# Tuning a minibinder against a FimD/PapC N-terminal domain

The target is a FimD/PapC N-terminal domain-containing protein from Providencia hangzhouensis.

Target sequence: MVGNNVTPGKYFLNLNVGDGFIRNVSIEFKQSNDKKVIACFTKEIVSLIPFNKDTQEKINLSKINDNECIHIDKYINNFSYNVDLSKLTLTLSIPQIYLNSIRLTLASENDWDDCISVL

Starting binder, 73 residues: QSLSLLEQLKIMFKQNAKKYKKYKKFSKYFKKNKKKLSKKTIRKYYMYKSFMKENFKMLLEMLKELQAEQAAS

The predicted pose of the binder on its target:
């Protein structure tokens, strides 16, 4: 997993999983011992990710403290994230084998455009 | 790279204003056509409505933090 080159601190970002929007989140980026900056994924943020049942049980959020930074890469393979400060987006890359149905939990502006375009 | 809280608020506000305009149009269409819409479309409407509410709450939290920042300086 590779951290993004942002200055440590608190940011307000649009959380996406792939191309699916979830919501705005407050997230802190912390200096790592390796001189790279990593995102602190809290219990609240992780709870927004549409993990399937097996992955939810693996992470087991009920045993994690509210302020604790969760290392998602310890639970799933090929996890990464990208920050684009020009758009204030935080995009998570998560293999679909760990996710439930995206259409039940994520919103896309394209879905709304289909309904609006009837006009 | 870095971005001040004020600049974050400006960008986030513009983005949410655009999303809110789309939501208003869909909300109007939804109210007029609710009985004709699929269960999937109805579910997506309420999901997006909930997301807009949470995004607005976040904007208010950003304003509070900005006010606290200005008061401390």
């Amino acid at each position: 997993m590779v951290g993004n080159n942002v200055t440590p601190g608190k940011y307000f970002l649009n959380l996406n999983v792939g191309d699916g929007f979830i919501r705005n989140v407050s997230i802190e980026f912390k200096q790592s011992n390796d001189k790279k900056v990593i995102a602190c994924f809290t219990k609240e943020i992780v709870s927004l990710i549409p993990f399937n049942k097996d992955t939810q049980e693996k992470i087991n959020l009920s045993k994690i403290n509210d302020n604790e930074c969760i290392h998602i890469d310890k639970y799933i393979n090929n996890f990464s994230y990208n920050v684009d400060l020009s758009k204030l987006t935080l995009t998570l890359s998560i293999p679909q084998i760990y996710l439930n149905s995206i259409r039940l939990t994520l919103a896309s502006e394209n879905d709304w455009d289909d309904c609006i375009s009837v006009l | 790279q870095s971005l001040s809280l004020l600049e974050q608020l400006k960008i986030m506000f513009k983005q949410n204003a655009k999303k809110y305009k789309k939501y208003k149009k869909f909300s109007k269409y939804f109210k007029k056509n609710k009985k004709k819409l699929s269960k999937k479309t109805i579910r997506k409407y309420y999901m997006y409505k909930s997301f807009m509410k949470e995004n607005f709450k976040m904007l208010l939290e950003m304003l509070k933090e900005l006010q606290a920042e200005q008061a401390a300086s």

The binder's two helices meet a strand surface around target Phe12, Asn14, Asn24 and Leu88, and a largely helical stretch around target Leu106 and Trp112. All structures and effects on binding here are computational predictions, not measurements.

## E54Y

Problem: Glu54, in binder helix 2, forms a salt bridge with target Arg23. Could E54Y weaken the interaction?

Solution: Unlikely; predicted binding stays similar. The tyrosine hydrogen-bonds to target Arg23 and lies against it and Asn24, perhaps making up for the lost charge pair. Glu54 stays.

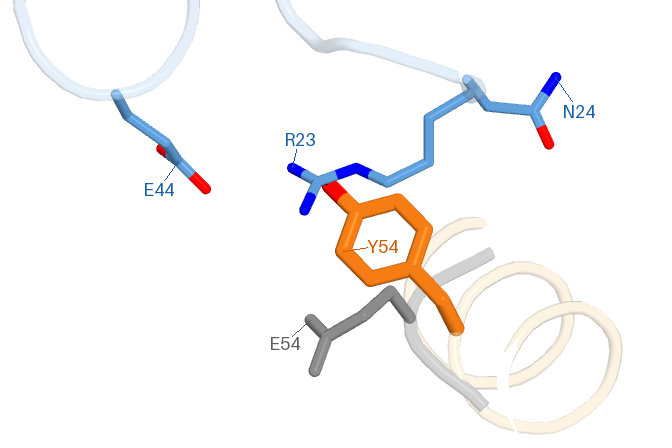
E54Y, with the old side chain gray, the new one orange, and target Arg23, Asn24 and Glu44 blue. Only one of the repeated predictions is pictured each time, with dashes for its possible hydrogen bonds; a bond that most other predictions lack is treated as absent in the text.

## K25F

Problem: Lys25, in binder helix 1, rests against target Ile116. Say we introduce K25F: gain, loss, or no real change in binding?

Solution: A predicted loss, so Lys25 stays. Phenylalanine might seem a natural partner for isoleucine, but no reliable complex emerges to explain the result.

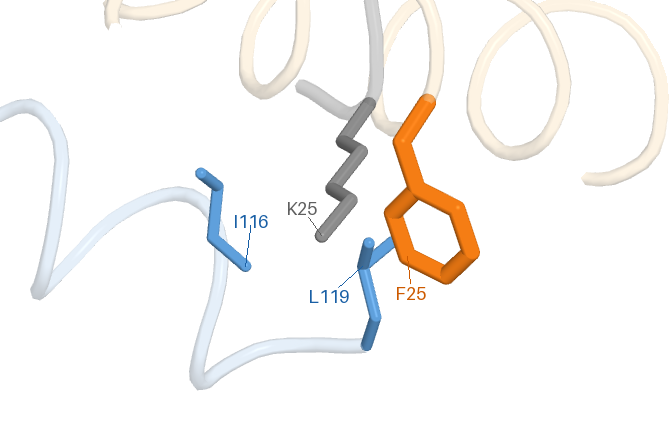
K25F beside target Ile116 and Leu119.

## I11S

Problem: Ile11, in binder helix 1, touches target Leu88. Is binding diminished in the I11S variant?

Solution: Yes, predicted binding is diminished, and the mutation is dropped. The binder's placement becomes uncertain; small, polar serine probably cannot replace the hydrophobic contact.

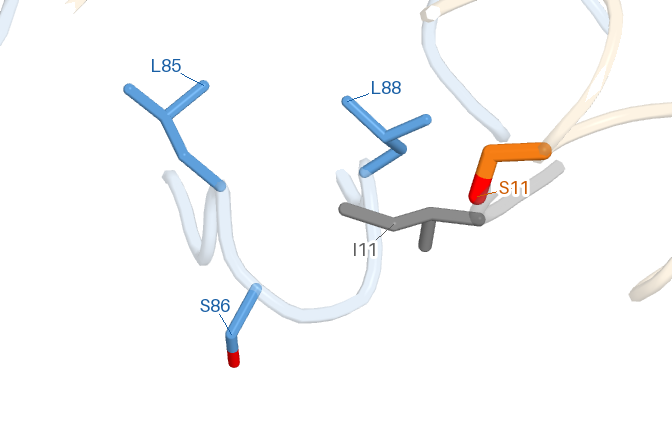
I11S near target Leu85, Ser86 and Leu88.

## Y48D

Problem: Tyr48, in binder helix 2, leans on target Trp112. Is Y48D an upgrade?

Solution: No, more of a predicted sidegrade, so it is not kept. Aspartate still touches target Trp112 and hydrogen-bonds to it and to the Ala107 backbone. The binder also shifts, and its Gln1 loses hydrogen bonds to target Asn5 and Thr7, possibly cancelling any benefit.

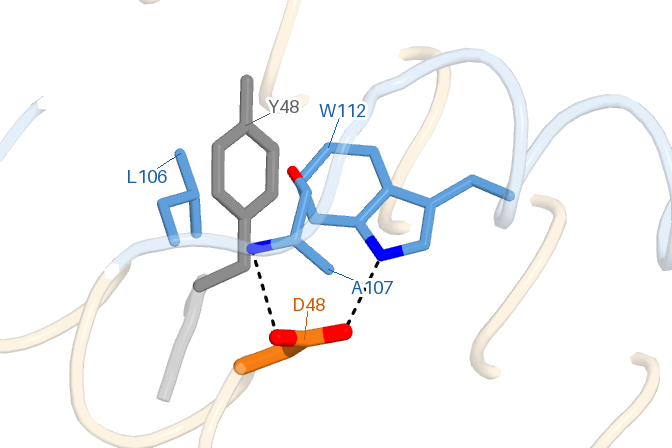
Y48D with target Leu106, Ala107 and Trp112.

## I11A

Problem: Binder Ile11 still sits against target Leu88. Could I11A weaken the interaction?

Solution: Yes, it is predicted to, so Ile11 stays. No trustworthy binding arrangement appears. Since alanine and serine both lose ground, the likely issue is missing hydrophobic bulk rather than polarity alone.

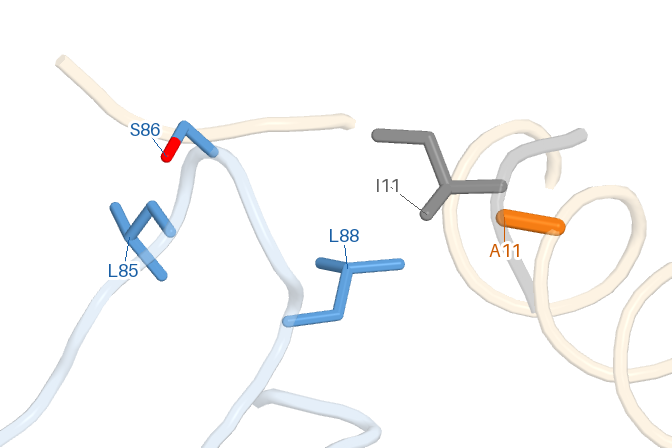
I11A near target Leu85, Ser86 and Leu88.

## F51Q

Problem: Phe51, in binder helix 2, contacts target Phe21 and Ala107. Say we introduce F51Q: gain, loss, or no real change?

Solution: No real change is predicted, and Phe51 stays. Glutamine keeps touching target Phe21 and hydrogen-bonds to Trp112, while binder Lys44 loses its salt bridge to target Asp111. An aromatic ring seems optional here.

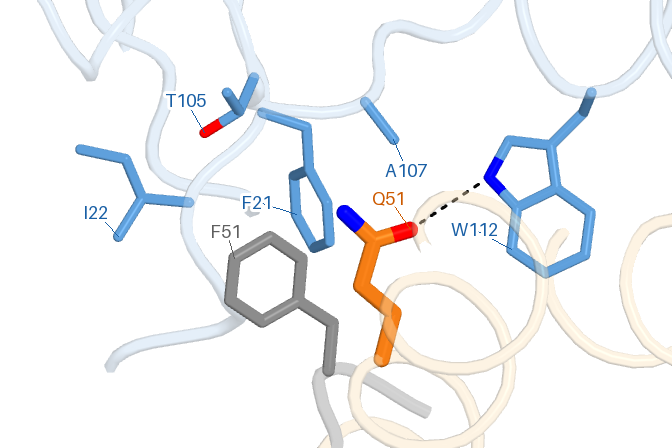
F51Q among target Phe21, Ile22, Ala107 and Trp112.

## Q8W

Problem: Gln8, in binder helix 1, touches target Tyr11 and Leu88 and hydrogen-bonds to the Phe12 backbone. Is binding diminished in the Q8W variant?

Solution: Yes, computed binding is diminished, so Gln8 stays. The complex is too uncertain to read, but a bulky indole plausibly cannot reproduce the slender amide's backbone bond.

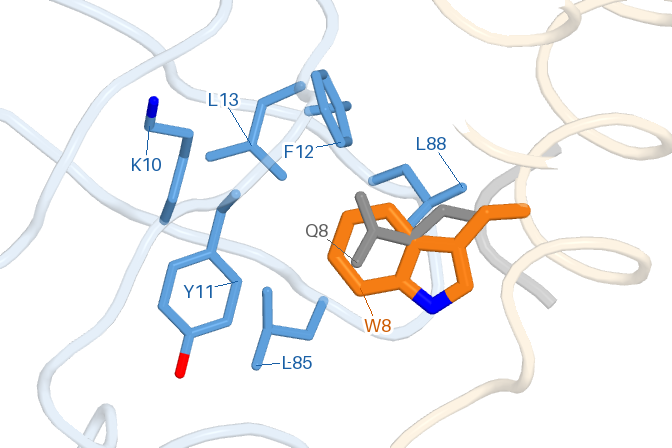
Q8W with target Tyr11, Phe12, Leu88 and their neighbors.

## L5A

Problem: Leu5, early in binder helix 1, lies against target Phe12. Is L5A an upgrade?

Solution: No, a predicted downgrade, and it is discarded. The binder has no dependable placement. Alanine is probably too short to cover the aromatic ring as leucine does.

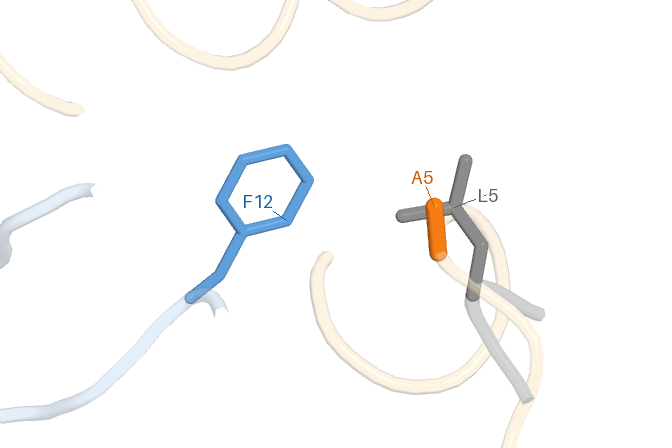
L5A beside target Phe12.

## M12D

Problem: Met12, in binder helix 1, reaches target Phe12, Leu13, Asn14, Asn24 and Leu88. Could M12D weaken the interaction?

Solution: Yes, weaker binding is expected, and the mutation is dropped. The new contacts are uncertain, but burying a charge against target Phe12 and Leu88 would likely be costly, since aspartate must shed its surrounding water.

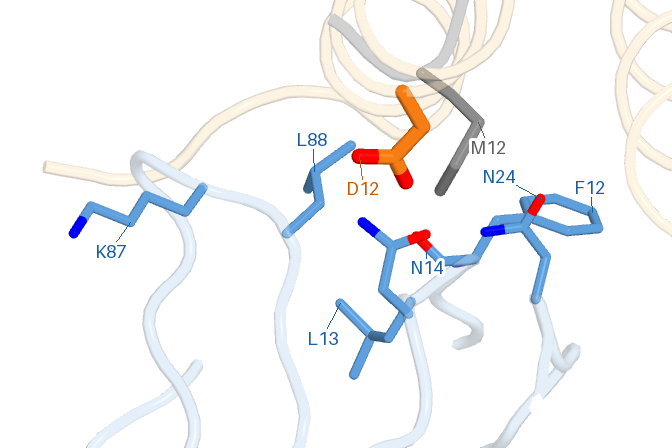
M12D laid onto the earlier design's pose, with target residues including Phe12, Asn14, Asn24 and Leu88.

## Y45W

Problem: Tyr45, in binder helix 2, makes no consistent contact with the target. Say we introduce Y45W: gain, loss, or no real change?

Solution: A predicted loss, so Tyr45 stays. The modelled complex becomes unreliable, and the contacts do not explain why.

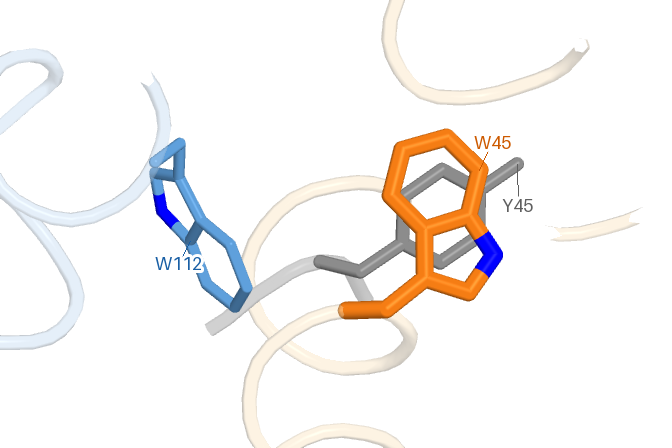
Y45W with target Trp112.

## K19R

Problem: Lys19, in binder helix 1, only grazes target Asn14, Phe21 and Glu109. Is binding diminished in the K19R variant?

Solution: No; predicted binding is greatly enhanced, making this the best design so far. Arginine hydrogen-bonds to target Asn14, rests on Phe21 and forms a salt bridge with Glu109, though binder Phe51 loses touch with target Phe21. Arginine's longer reach and broad guanidinium group probably let it connect partners that lysine only approaches.

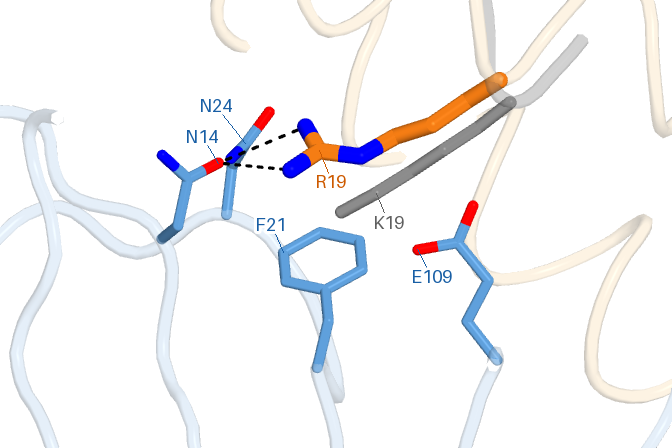
K19R among target Asn14, Phe21, Asn24 and Glu109.

## M12L

Problem: In the K19R design, binder Met12 contacts target Phe12, Leu13, Asn24 and Leu88. Is M12L an upgrade?

Solution: Yes, a large predicted upgrade; K19R/M12L is now the best design so far. Leucine touches just target Phe12 and Leu88. Elsewhere, binder Arg19 trades target Phe21 for Ile22, which binder Tyr48 also reaches. Unlike aspartate, leucine keeps this spot hydrophobic, and its branched, less flexible shape may fit better than methionine despite touching less of the target.

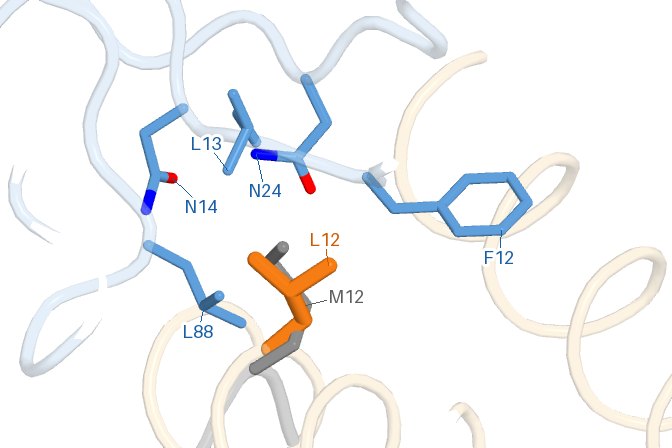
M12L with target Phe12, Leu13, Asn14, Asn24 and Leu88.

## Y29W

Problem: Tyr29, in binder helix 1, rests on target Leu119. Could Y29W weaken the interaction?

Solution: Unlikely; computed binding stays similar, and Tyr29 is retained. Tryptophan keeps the contact with target Leu119 and hydrogen-bonds to the Cys115 backbone. Binder Arg19 and Tyr48 lose touch with target Ile22, so the changes may balance out.

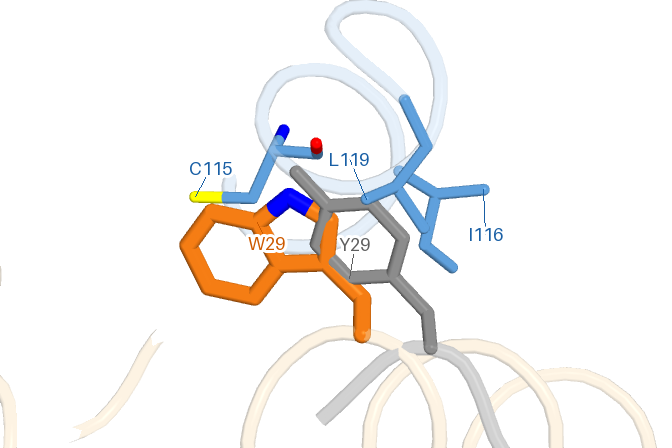
Y29W near target Cys115, Ile116 and Leu119.

## Y48R

Problem: Binder Tyr48 now contacts target Ile22 and Trp112. Say we introduce Y48R: gain, loss, or no real change?

Solution: A predicted gain, making K19R/M12L/Y48R the best design so far. Arginine hydrogen-bonds to the backbones of target Ile22 and Ala107 and lies along Ser108, Glu109 and Trp112. Tying the strand to the helical stretch with hydrogen bonds, which neither tyrosine nor aspartate does, may explain the advantage.

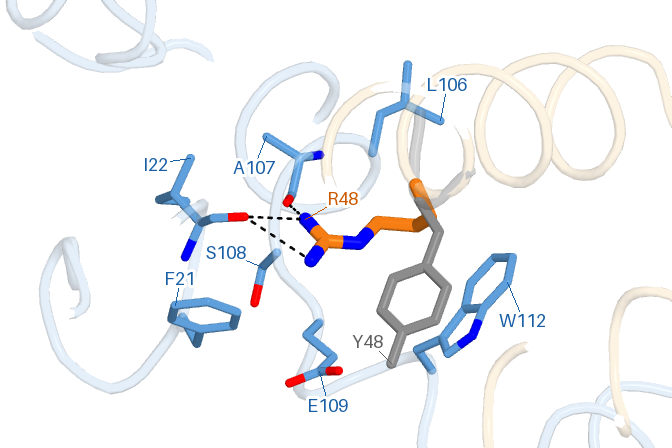
Y48R with target residues including Ile22, Ala107, Ser108, Glu109 and Trp112.

## M62F

Problem: Met62, in binder helix 2, touches target Phe12. Is binding diminished in the M62F variant?

Solution: Yes, predicted binding is sharply diminished, so Met62 stays. The ring reaches target Val25 and Ser26 as well as Phe12, but binder Gln1 loses its backbone bond to target Asn5, and binder Leu3 leaves target Leu88. A rigid ring may disturb how the binder sits, although the contacts do not fully explain so large a drop.

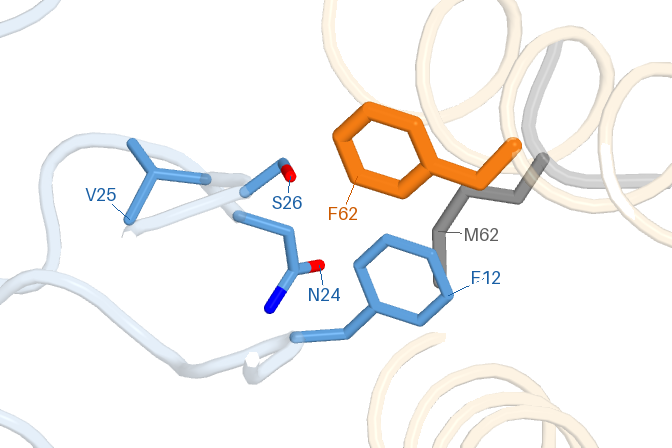
M62F, with the old binder laid onto the new pose, beside target Phe12, Asn24, Val25 and Ser26.

## Q8I

Problem: Binder Gln8 hydrogen-bonds to the target's Phe12 backbone and touches its Leu88. Is Q8I an upgrade?

Solution: No, a large predicted downgrade, and Gln8 stays. Isoleucine touches target Phe12, but its side chain cannot hydrogen-bond. Binder Gln1 and Leu3 also lose their respective links to target Asn5 and Leu88. Together with Q8W, this suggests that the amide's backbone bond matters more than extra hydrophobic surface.

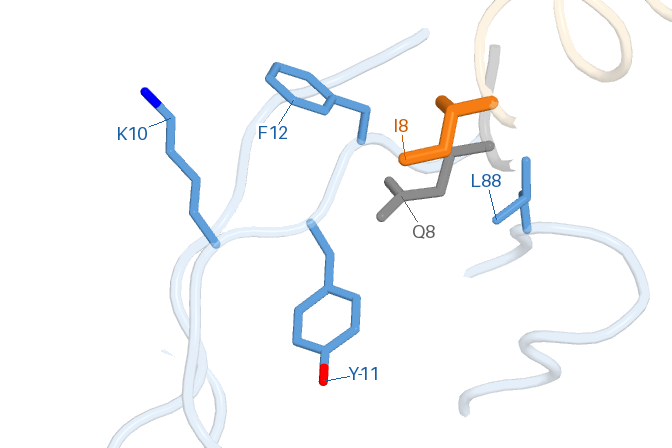
Q8I among target Lys10, Tyr11, Phe12 and Leu88.

## What this target wants

The best design overall is K19R/M12L/Y48R, predicted to bind far better than the start.

Final sequence: QSLSLLEQLKILFKQNAKRYKKYKKFSKYFKKNKKKLSKKTIRKYYMRKSFMKENFKMLLEMLKELQAEQAAS

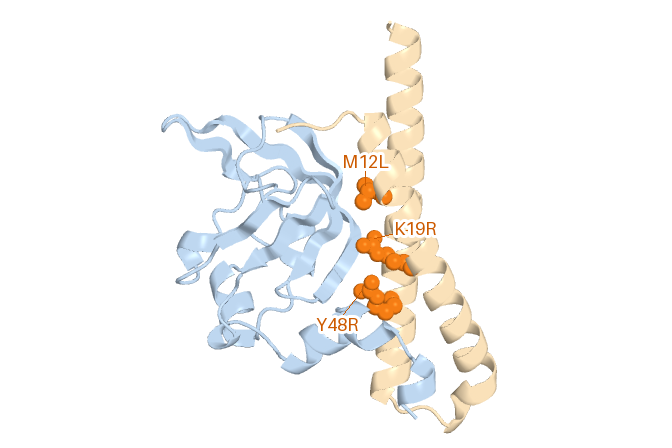
The whole final complex, with the target pale blue, the binder pale orange, and the K19R/M12L/Y48R side chains as orange spheres.

Around target Phe12 and Leu88, the predictions favor medium-sized hydrophobic side chains at binder Leu5, Ile11, Leu12 and Met62, with binder Gln8 supplying a hydrogen bond to the target backbone. Where the target's strands meet its helical stretch, they favor long hydrogen-bond donors: binder Arg19 links target Asn14 to Glu109, and binder Arg48 links the backbones of target Ile22 and Ala107.

Binder positions 29, 51 and 54 tolerate the replacements tried, without predicted benefit. The predictions argue against shrinking binder Leu5 or Ile11, putting an acid at position 12, swapping Gln8 for a hydrophobic residue, or adding aromatic bulk at positions 25, 45 and 62.